# Tuning a minibinder against the histidine kinase domain of phytochrome 1

The target, from Selaginella martensii phytochrome 1: YIRQEIKNPLYGIMFTRTLMETTDLSEDQKQYVETGAVCEKQIRKILDDMDLESIEDGYLELDTTEFMMGTVMDAVISQGMITSKEKNLQLIRETPKEIKAMFLYGDQVRLQQVLADFLLNAIRFTPSSENWVGIKVATSRKRLGGVVHVMHLEFRITHPGVGLPEELVQEMFDRGRGMTQEGLGLSMCRKLVKLMNGEVEYIREAGKNYFLVSLELPLAQ

The starting 88-residue minibinder: MRAELSFVLEIDKESAKRLADIPRGLAEPGEKVRVWIFKNRAGNNIFAFELVGEFTEEEVEEKIRIRRAYAERLGARNIEVDWVNLDQ

Modelled complex:
């Protein structure tokens, strides 16, 4: 039911993008089309794997591949910029230079899904009286043994105002009395982070709130 | 003592999944377990895990012994084990 209501608009978007690729596009327009294609792939994977129970029972297997972290961040930032511009919000990013060409082992599509979903929720719950949202990345390196190194990645996705409703935060942690569609999506994101050896927190501080997403992925060397 | 124990080894993907169940299934309250399974650039299947918790030295040695033996039984190669006392 919900899958079909999303598939129809998605098919329209994919068709339109395919038509655009047959035209003369500037280099900037080619990049915008590529970013759209990445987002479409992400949506298709979500729809194909909408058996939500497989995540809860550990039946979902991550597709672990080598990927470049910069590609993930570019996709997440592009989605965030579009949505934040529509709400007249400035997206402020603080990403260290080293993540641009940092190669990791993990599920690239699921990582993009998680970060994009947290960022879009931060934007959604930012009141129109505010003018910004932020994403900050911090990294540190740890050696396990032999030549295996693991990167600890922290993503702070910050938004001003009152933040998420408390009941929605409780739903994200499976502590709510019911489950809204937004709560279900956030709960899925938290569970995906746990599958990637990570944790999610939602922290409220003096006039701003943030998702703290931490995870650890092996460094490709 | 508070200790961090790590294993890194080469093993086929299916055996890596079976091996991962041991650290997850034997984790006690207050213990933290992380598991990584991936294929490196040389094409080798790598299994790595980290266990953090409160252990005596004897408990660390026993955890190493049991897990090494089971990994060897599953055909693991190039097994590297390390541990550190986090209390310093």
């Amino acid at each position: 039911y919900i899958r079909q209501e999303i598939k129809n608009p998605l098919y329209g978007i994919m068709f339109t993008r395919t038509l655009m690729e047959t035209t003369d596009l500037s280099e900037d327009q080619k990049q915008y089309v590529e970013t759209g294609a990445v987002c479409e792939k992400q949506i298709r994977k979500i729809l194909d794997d909408m058996d939500l129970e497989s995540i809860e029972d550990g039946y979902l297997e991550l597709d672990t591949t080598e990927f470049m972290m910069g590609t993930v961040m570019d996709a997440v930032i592009s989605q965030g910029m579009i949505t934040s511009k529509e709400k007249n919000l400035q997206l402020i990013r603080e990403t260290p230079k080293e993540i641009k060409a940092m190669f990791l082992y993990g599920d690239q599509v699921r990582l993009q899904q998680v970060l994009a979903d947290f960022l879009l929720n931060a934007i959604r719950f930012t009141p129109s009286s505010e003018n910004w949202v932020g994403i900050k990345v911090a990294t540190s390196r740890k050696r396990l043994g032999g030549v295996v190194h693991v990167m600890h990645l922290e993503f702070r996705i910050t938004h001003p105002g009152v933040g998420l409703p408390e009941e929605l935060v409780q739903e994200m942690f499976d502590r709510g009395r019911g489950m809204t569609q937004e709560g279900l999506g956030l709960s899925m994101c938290r569970k995906l982070v746990k599958l990637m050896n990570g944790e999610v927190e939602y922290i409220r501080e003096a006039g701003k709130n943030y998702f703290l997403v931490s995870l650890e992925l092996p460094l490709a060397q | 003592m508070r200790a961090e124990l790590s294993f890194v080894l080469e093993i086929d993907k299916e055996s890596a999944k079976r091996l991962a169940d041991i650290p997850r299934g034997l984790a006690e309250p207050g213990e933290k377990v992380r598991v990584w399974i991936f294929k490196n650039r040389a094409g080798n299947n790598i299994f790595a895990f980290e266990l953090v918790g409160e252990f005596t030295e004897e408990e660390v040695e026993e955890k190493i012994r049991i897990r090494r033996a089971y990994a060897e039984r599953l055909g693991a190669r190039n097994i590297e084990v390390d541990w550190v006392n986090l209390d310093q």

The site lies on target strands and their adjoining loops. It offers nonpolar surface at Y105, L144, V147, V148, V150 and P218, exposed backbone around G145 and N197, and charges at E61, E66, K142 and E216. The binder faces it mainly with its own strands.

All structures and outcomes here are computed, so each verdict reflects a modelled interface and no laboratory measurement. Every step starts from the best design so far, called the parent, and is compared with it.

## Step 1: F38M

Binder F38, on strand 2, rests against target Y105 and P218. With methionine there, the design ranks far worse and is dropped. No reliable pose emerges, so there are no new contacts to inspect. A flexible chain is probably a poor substitute for a flat ring beside tyrosine and proline.

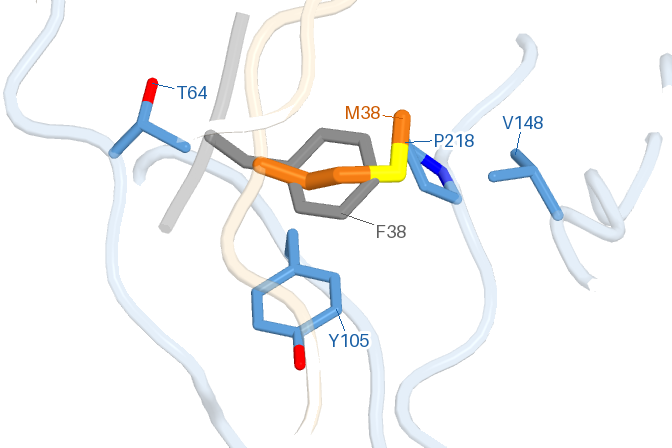
F38M near target T64, Y105, V148 and P218, with the old side chain gray, the new one orange and target residues blue. Throughout, dashed lines are the polar contacts of just the one model drawn; the text goes by what most predictions agree on, which may be fewer bonds.

## Step 2: R41Y+E80T

Binder loop residue R41 forms a salt bridge with target E66, touches A220 and Q221, and hydrogen bonds through its backbone to Y105. On strand 4, binder E80 hydrogen bonds to the target's G146 backbone.

The pair is predicted to bind much worse, so the parent stays. Y41 keeps only the backbone bond, while T80 bonds to the target's G145 backbone instead. Losing arginine's contacts is a plausible cause, though the two effects cannot be separated.

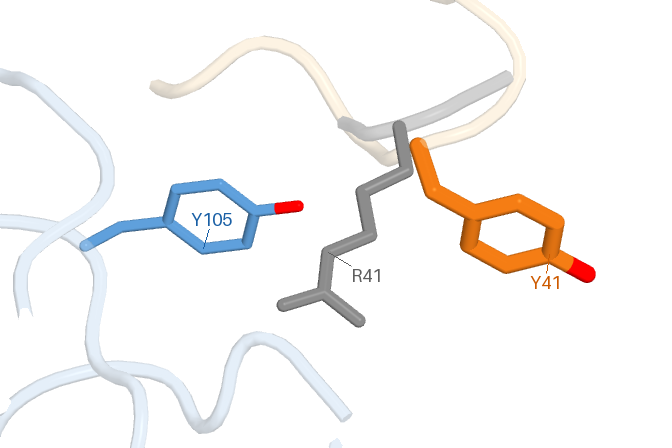
R41Y beside target Y105.

## Step 3: N40W

On strand 2, binder N40 only grazes target Y105. The predicted effect of tryptophan is strongly negative, and it is rejected. The variant cannot be placed on the target with confidence. A lightly contacting position may still have little room for a large ring system.

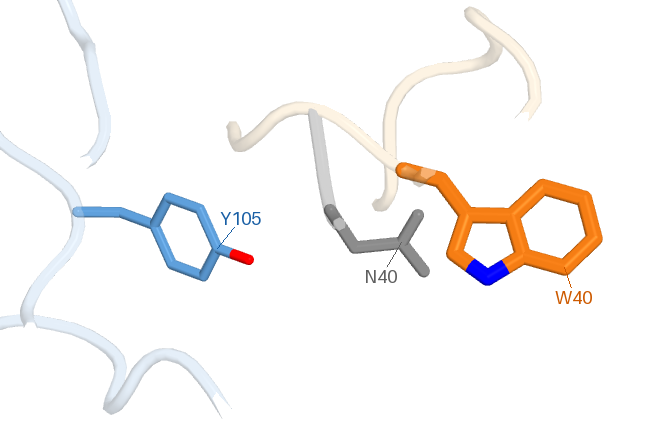
N40W shown with target Y105.

## Step 4: E4R

Binder E4, on strand 1, makes a salt bridge with target K142. Reversing its charge is predicted to boost binding, and this variant becomes the parent.

R4 now sits near a like charge, which hardly explains the gain. Elsewhere, binder S6 moves its hydrogen bond from the backbone of target L144 to that of G145, binder V8 trades target G145 for V147, and binder F38 adds target V148. Binder E80 loses its bond to target G146. Better nonpolar packing may outweigh the lost polar contacts.

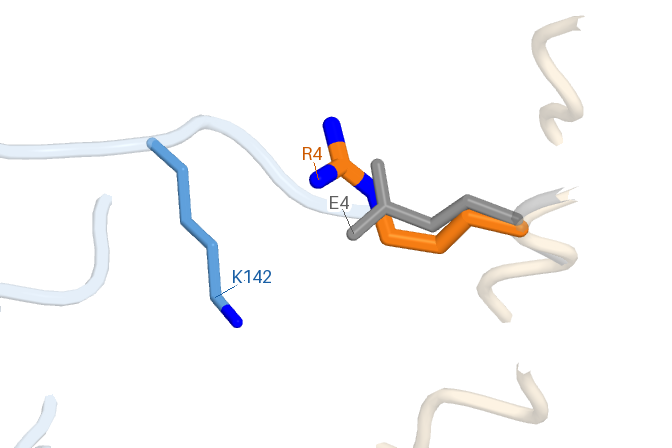
E4R next to target K142.

## Step 5: F38L

In this parent, binder F38 lies against target Y105, V148 and P218. The leucine variant is expected to be a much weaker binder and is set aside. L38 still reaches Y105 and P218 but misses V148, and the recently gained contacts of binder S6 and V8 disappear. Since methionine also fares badly, the position seems to need the ring's shape as well as its hydrophobicity.

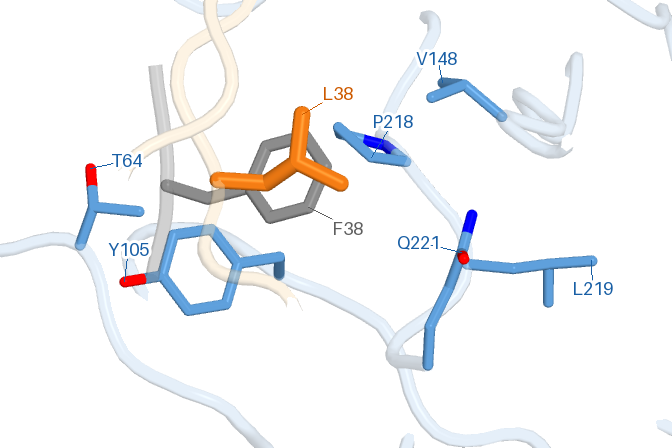
F38L among target T64, Y105, V148, P218, L219 and Q221.

## Step 6: L5I+E80N

Binder L5, on strand 1, has no consistent target contact, while E80 now leans on target G145 and V147. Together the replacements rank better, and both carry forward.

I5 likewise makes no lasting contact, N80 touches the same two residues, and a salt bridge from binder K32 to target E199 is lost. These contacts do not explain the improvement, and neither replacement can take the credit alone.

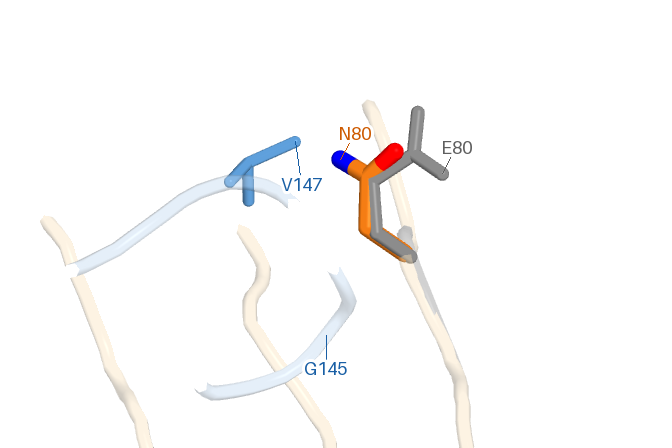
E80N with target G145 and V147.

## Step 7: N80F

Binder N80 sits against target G145 and V147. Phenylalanine leaves predicted binding about the same, so the parent keeps asparagine. F80 meets the same partners, which suggests that this spot accepts extra nonpolar bulk without rewarding it.

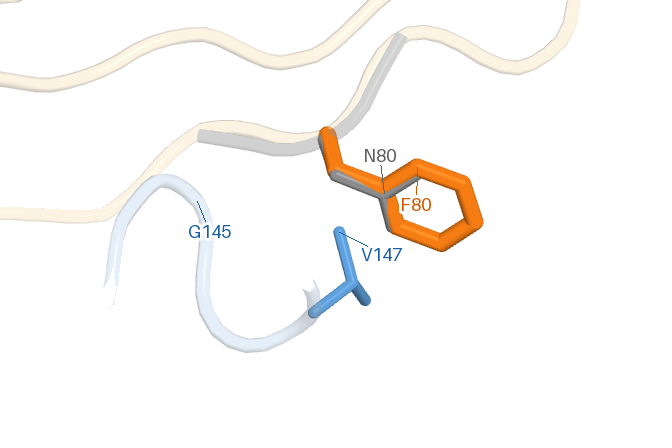
N80F alongside target G145 and V147.

## Step 8: R41V

This time binder R41, whose side chain reaches target E66, A220 and Q221, changes alone. Valine is predicted to diminish binding and is not kept. The backbone bond to target Y105 survives, but those side-chain contacts vanish, as one would expect of a short, uncharged residue. New contacts from binder L26 and R73 to target F15 and T22, respectively, apparently do not compensate.

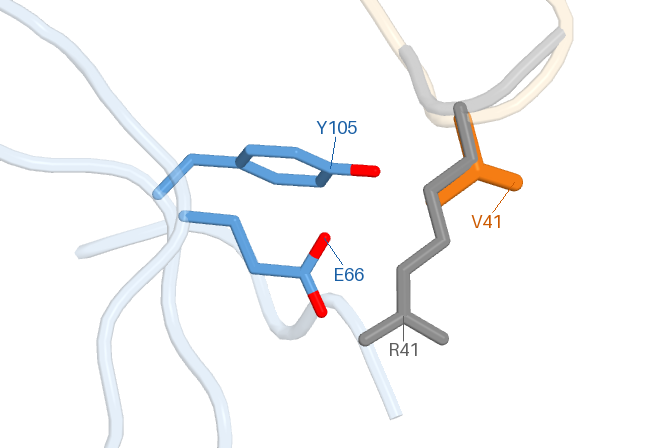
R41V with target E66 and Y105.

## Step 9: E50M+V81D

Binder E50, on strand 3, pairs with target K142 while lying near the like charge of target E216. Binder V81, on strand 4, just brushes target G145. The double replacement ranks worse, leaving the parent in place.

M50 gives up the salt bridge and touches target L144, while D81 remains marginal to the interface. The cost could come from the lost charge pair, from aspartate's poor fit to strands, or from both.

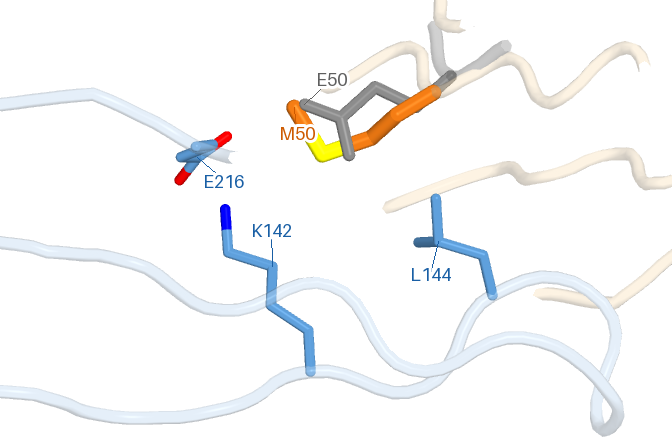
E50M amid target K142, L144 and E216.

## Step 10: R41M

Binder R41, the partner of target E66, A220 and Q221, now gives way to a long, neutral side chain. This variant is predicted to bind worse, and arginine stays. Like valine and tyrosine, methionine retains only the backbone bond to target Y105. Length alone seems insufficient, and the charged tip probably holds arginine against its neighbors.

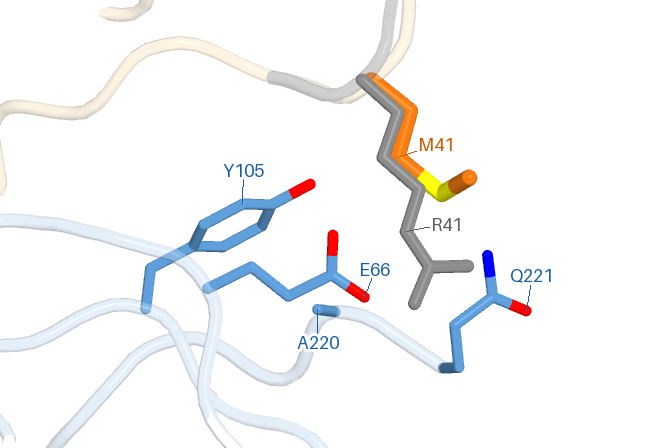
R41M near target E66, Y105, A220 and Q221.

## Step 11: S6Y

On strand 1, binder S6 touches target L144 and hydrogen bonds to the G145 backbone. Tyrosine ranks far worse and is discarded.

Y6 keeps the L144 contact but loses the bond. Binder R4, V8 and N80 also stop touching target K142, V147 and G145, respectively. The large ring likely prevents this part of the sheet from settling against the target loop.

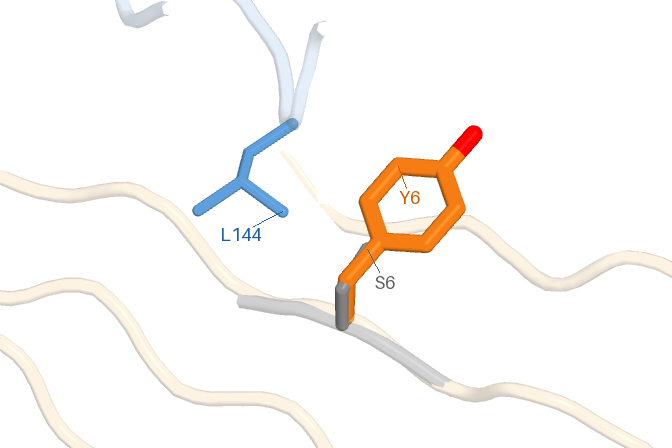
S6Y beside target L144.

## Step 12: N40I

Binder N40, with its glancing contact to target Y105, becomes a branched, nonpolar residue. The result is expected to be a far weaker binder, and the parent stands. I40 does pack against Y105, but neighboring binder R41 loses its salt bridge and packing with target E66, along with its contact to A220. Asparagine may matter chiefly because it lets that loop sit properly.

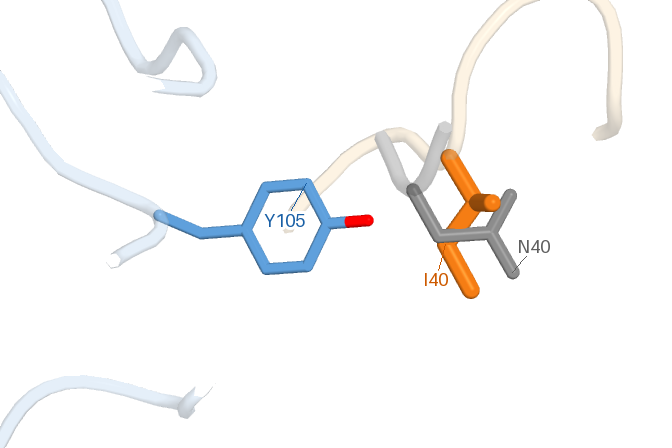
N40I next to target Y105.

## Step 13: R34Y+V35L

On strand 2, binder R34 touches target N197 and forms a salt bridge with E216, close to the positive K142. Binder V35 makes a backbone hydrogen bond to target N197. The predicted effect is negative, so neither replacement is retained.

Both N197 contacts persist, but Y34 cannot supply the salt bridge. That loss is a reasonable suspect, although a contribution from L35 cannot be excluded.

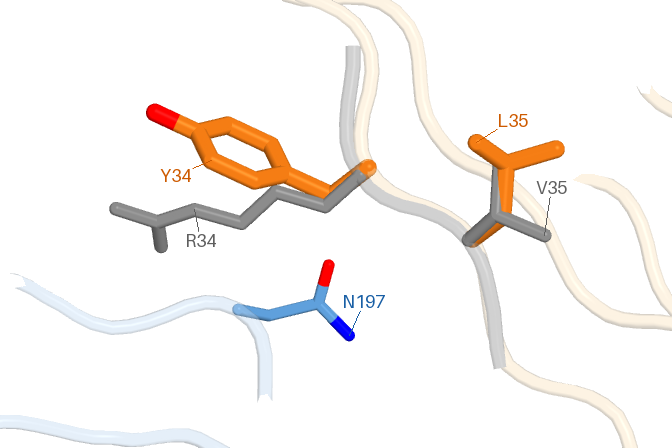
R34Y+V35L with target N197.

## Step 14: P23F

Binder P23 lies in helix 1 and has no stable contact with the target. The phenylalanine variant is predicted to bind better and takes over as parent. F23 has no stable contact either, so the interface offers no explanation. Proline lacks the backbone NH used in helical hydrogen bonds, and replacing it may help the binder's own fold.

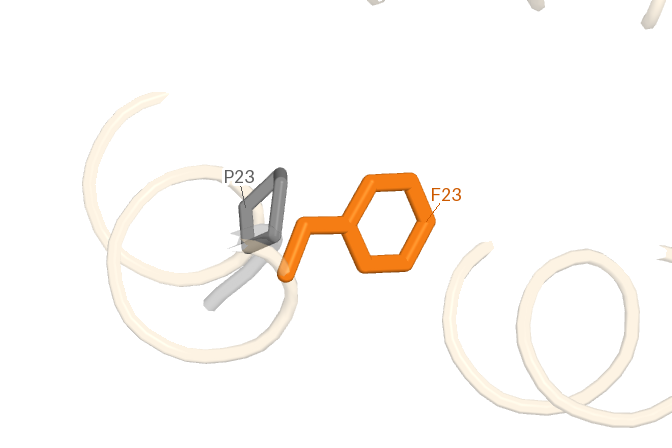
P23F, with no target residue near enough to draw.

## Step 15: I37L

Binder I37, on strand 2, makes only faint contact with target T64. Leucine ranks about level with the parent, which is retained. L37 touches T64 just as lightly, so exchanging these similar side chains probably changes little that the target encounters.

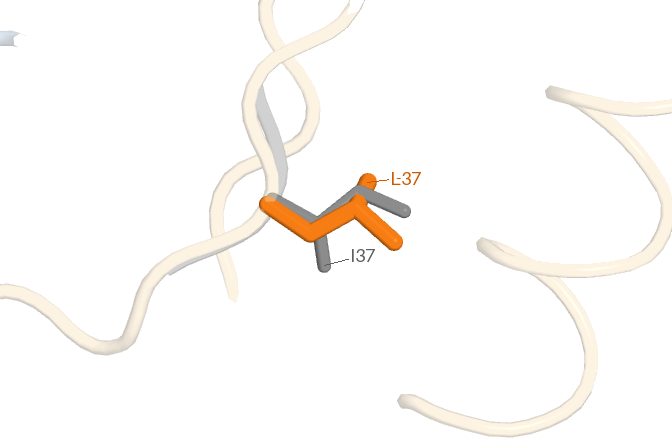
I37L, with no target residue in drawing range.

## Step 16: S6N+K17I

Binder S6 contacts target L144 and bonds to the G145 backbone, while binder K17, on helix 1, forms a salt bridge with target E61. Replacing both is predicted to diminish binding, and the parent is unchanged.

N6 still touches L144, but its hydrogen bond is gone, and binder D82 bonds to that backbone instead. I17 has no persistent target contact. Either lost polar interaction could account for the decline.

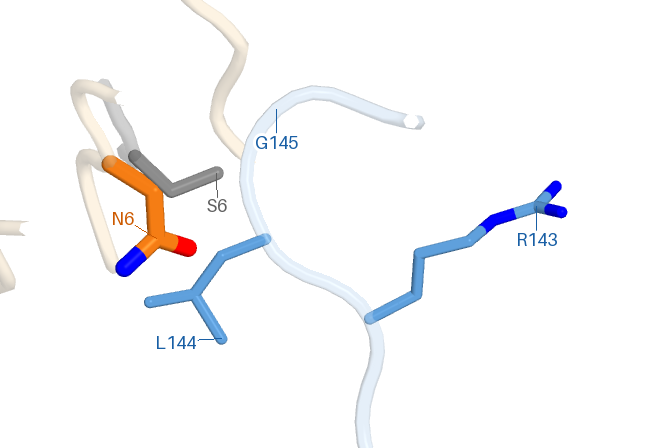
S6N near target R143, L144 and G145.

## Step 17: K17N+N40L

In the parent, binder K17 pairs with target E61 and binder N40 skims target Y105. This combination ranks worse and is not adopted.

N17 loses the salt bridge. L40 settles against Y105, while binder R41 loses its backbone bond to that residue and its packing on target E66 and A220. The disturbance resembles that seen with N40I, though the missing lysine may contribute too.

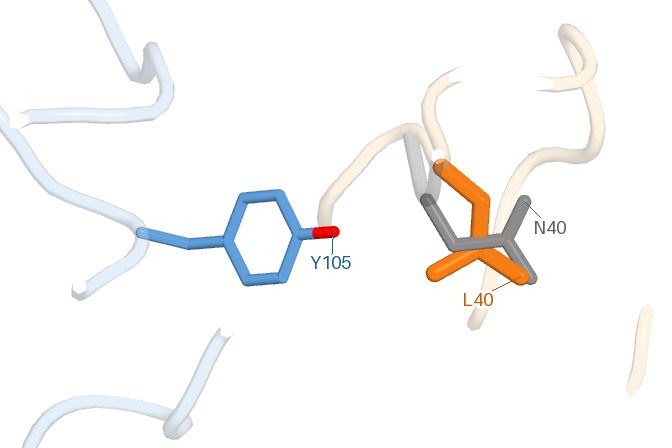
N40L alongside target Y105.

## The resulting design: E4R+L5I+P23F+E80N

The best design overall comes from step 14: MRARISFVLEIDKESAKRLADIFRGLAEPGEKVRVWIFKNRAGNNIFAFELVGEFTEEEVEEKIRIRRAYAERLGARNINVDWVNLDQ

It ranks far better than the start, and its interface is predicted with confidence.

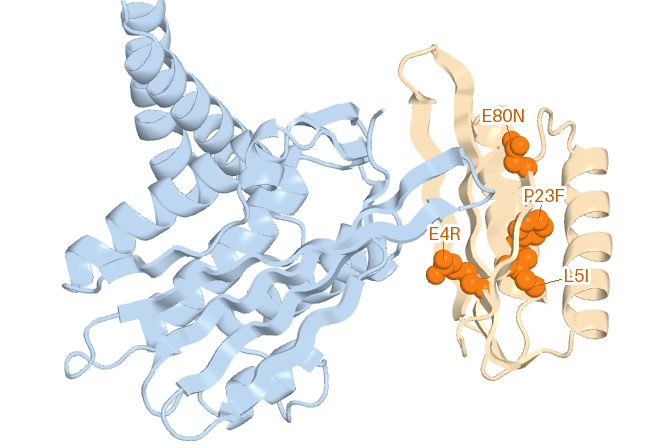
The whole final complex, with the target pale blue, the binder pale orange and side chains that differ from the start as orange spheres.

## What this target wants from a binder

The predictions favor an aromatic center on binder strand 2. F38 covers target Y105, V148 and P218, and neither methionine nor leucine substitutes for it. Binder W36 lies against target L144, V150 and P218, and binder V8 against target L144, V147 and V148, though neither position is varied here.

Beside that center, the preference is for arginine at binder position 41, facing target E66, and asparagine at 40, where nonpolar replacements all rank worse. A small hydrogen-bonding serine at binder position 6 suits the target's G145 loop. The salt bridges from binder K17, R34 and E50 to target E61, E216 and K142, respectively, also look worth keeping, although that evidence comes only from double replacements.

Not every salt bridge earns its place, since binder position 4 is predicted to do better with arginine than with glutamate. Binder position 80 accepts asparagine or phenylalanine, 37 accepts isoleucine or leucine, and 23 favors phenylalanine over proline without steady target contact. Above all, the predictions argue against removing the ring at 38, neutralizing 41, or adding bulk at 6 and 40.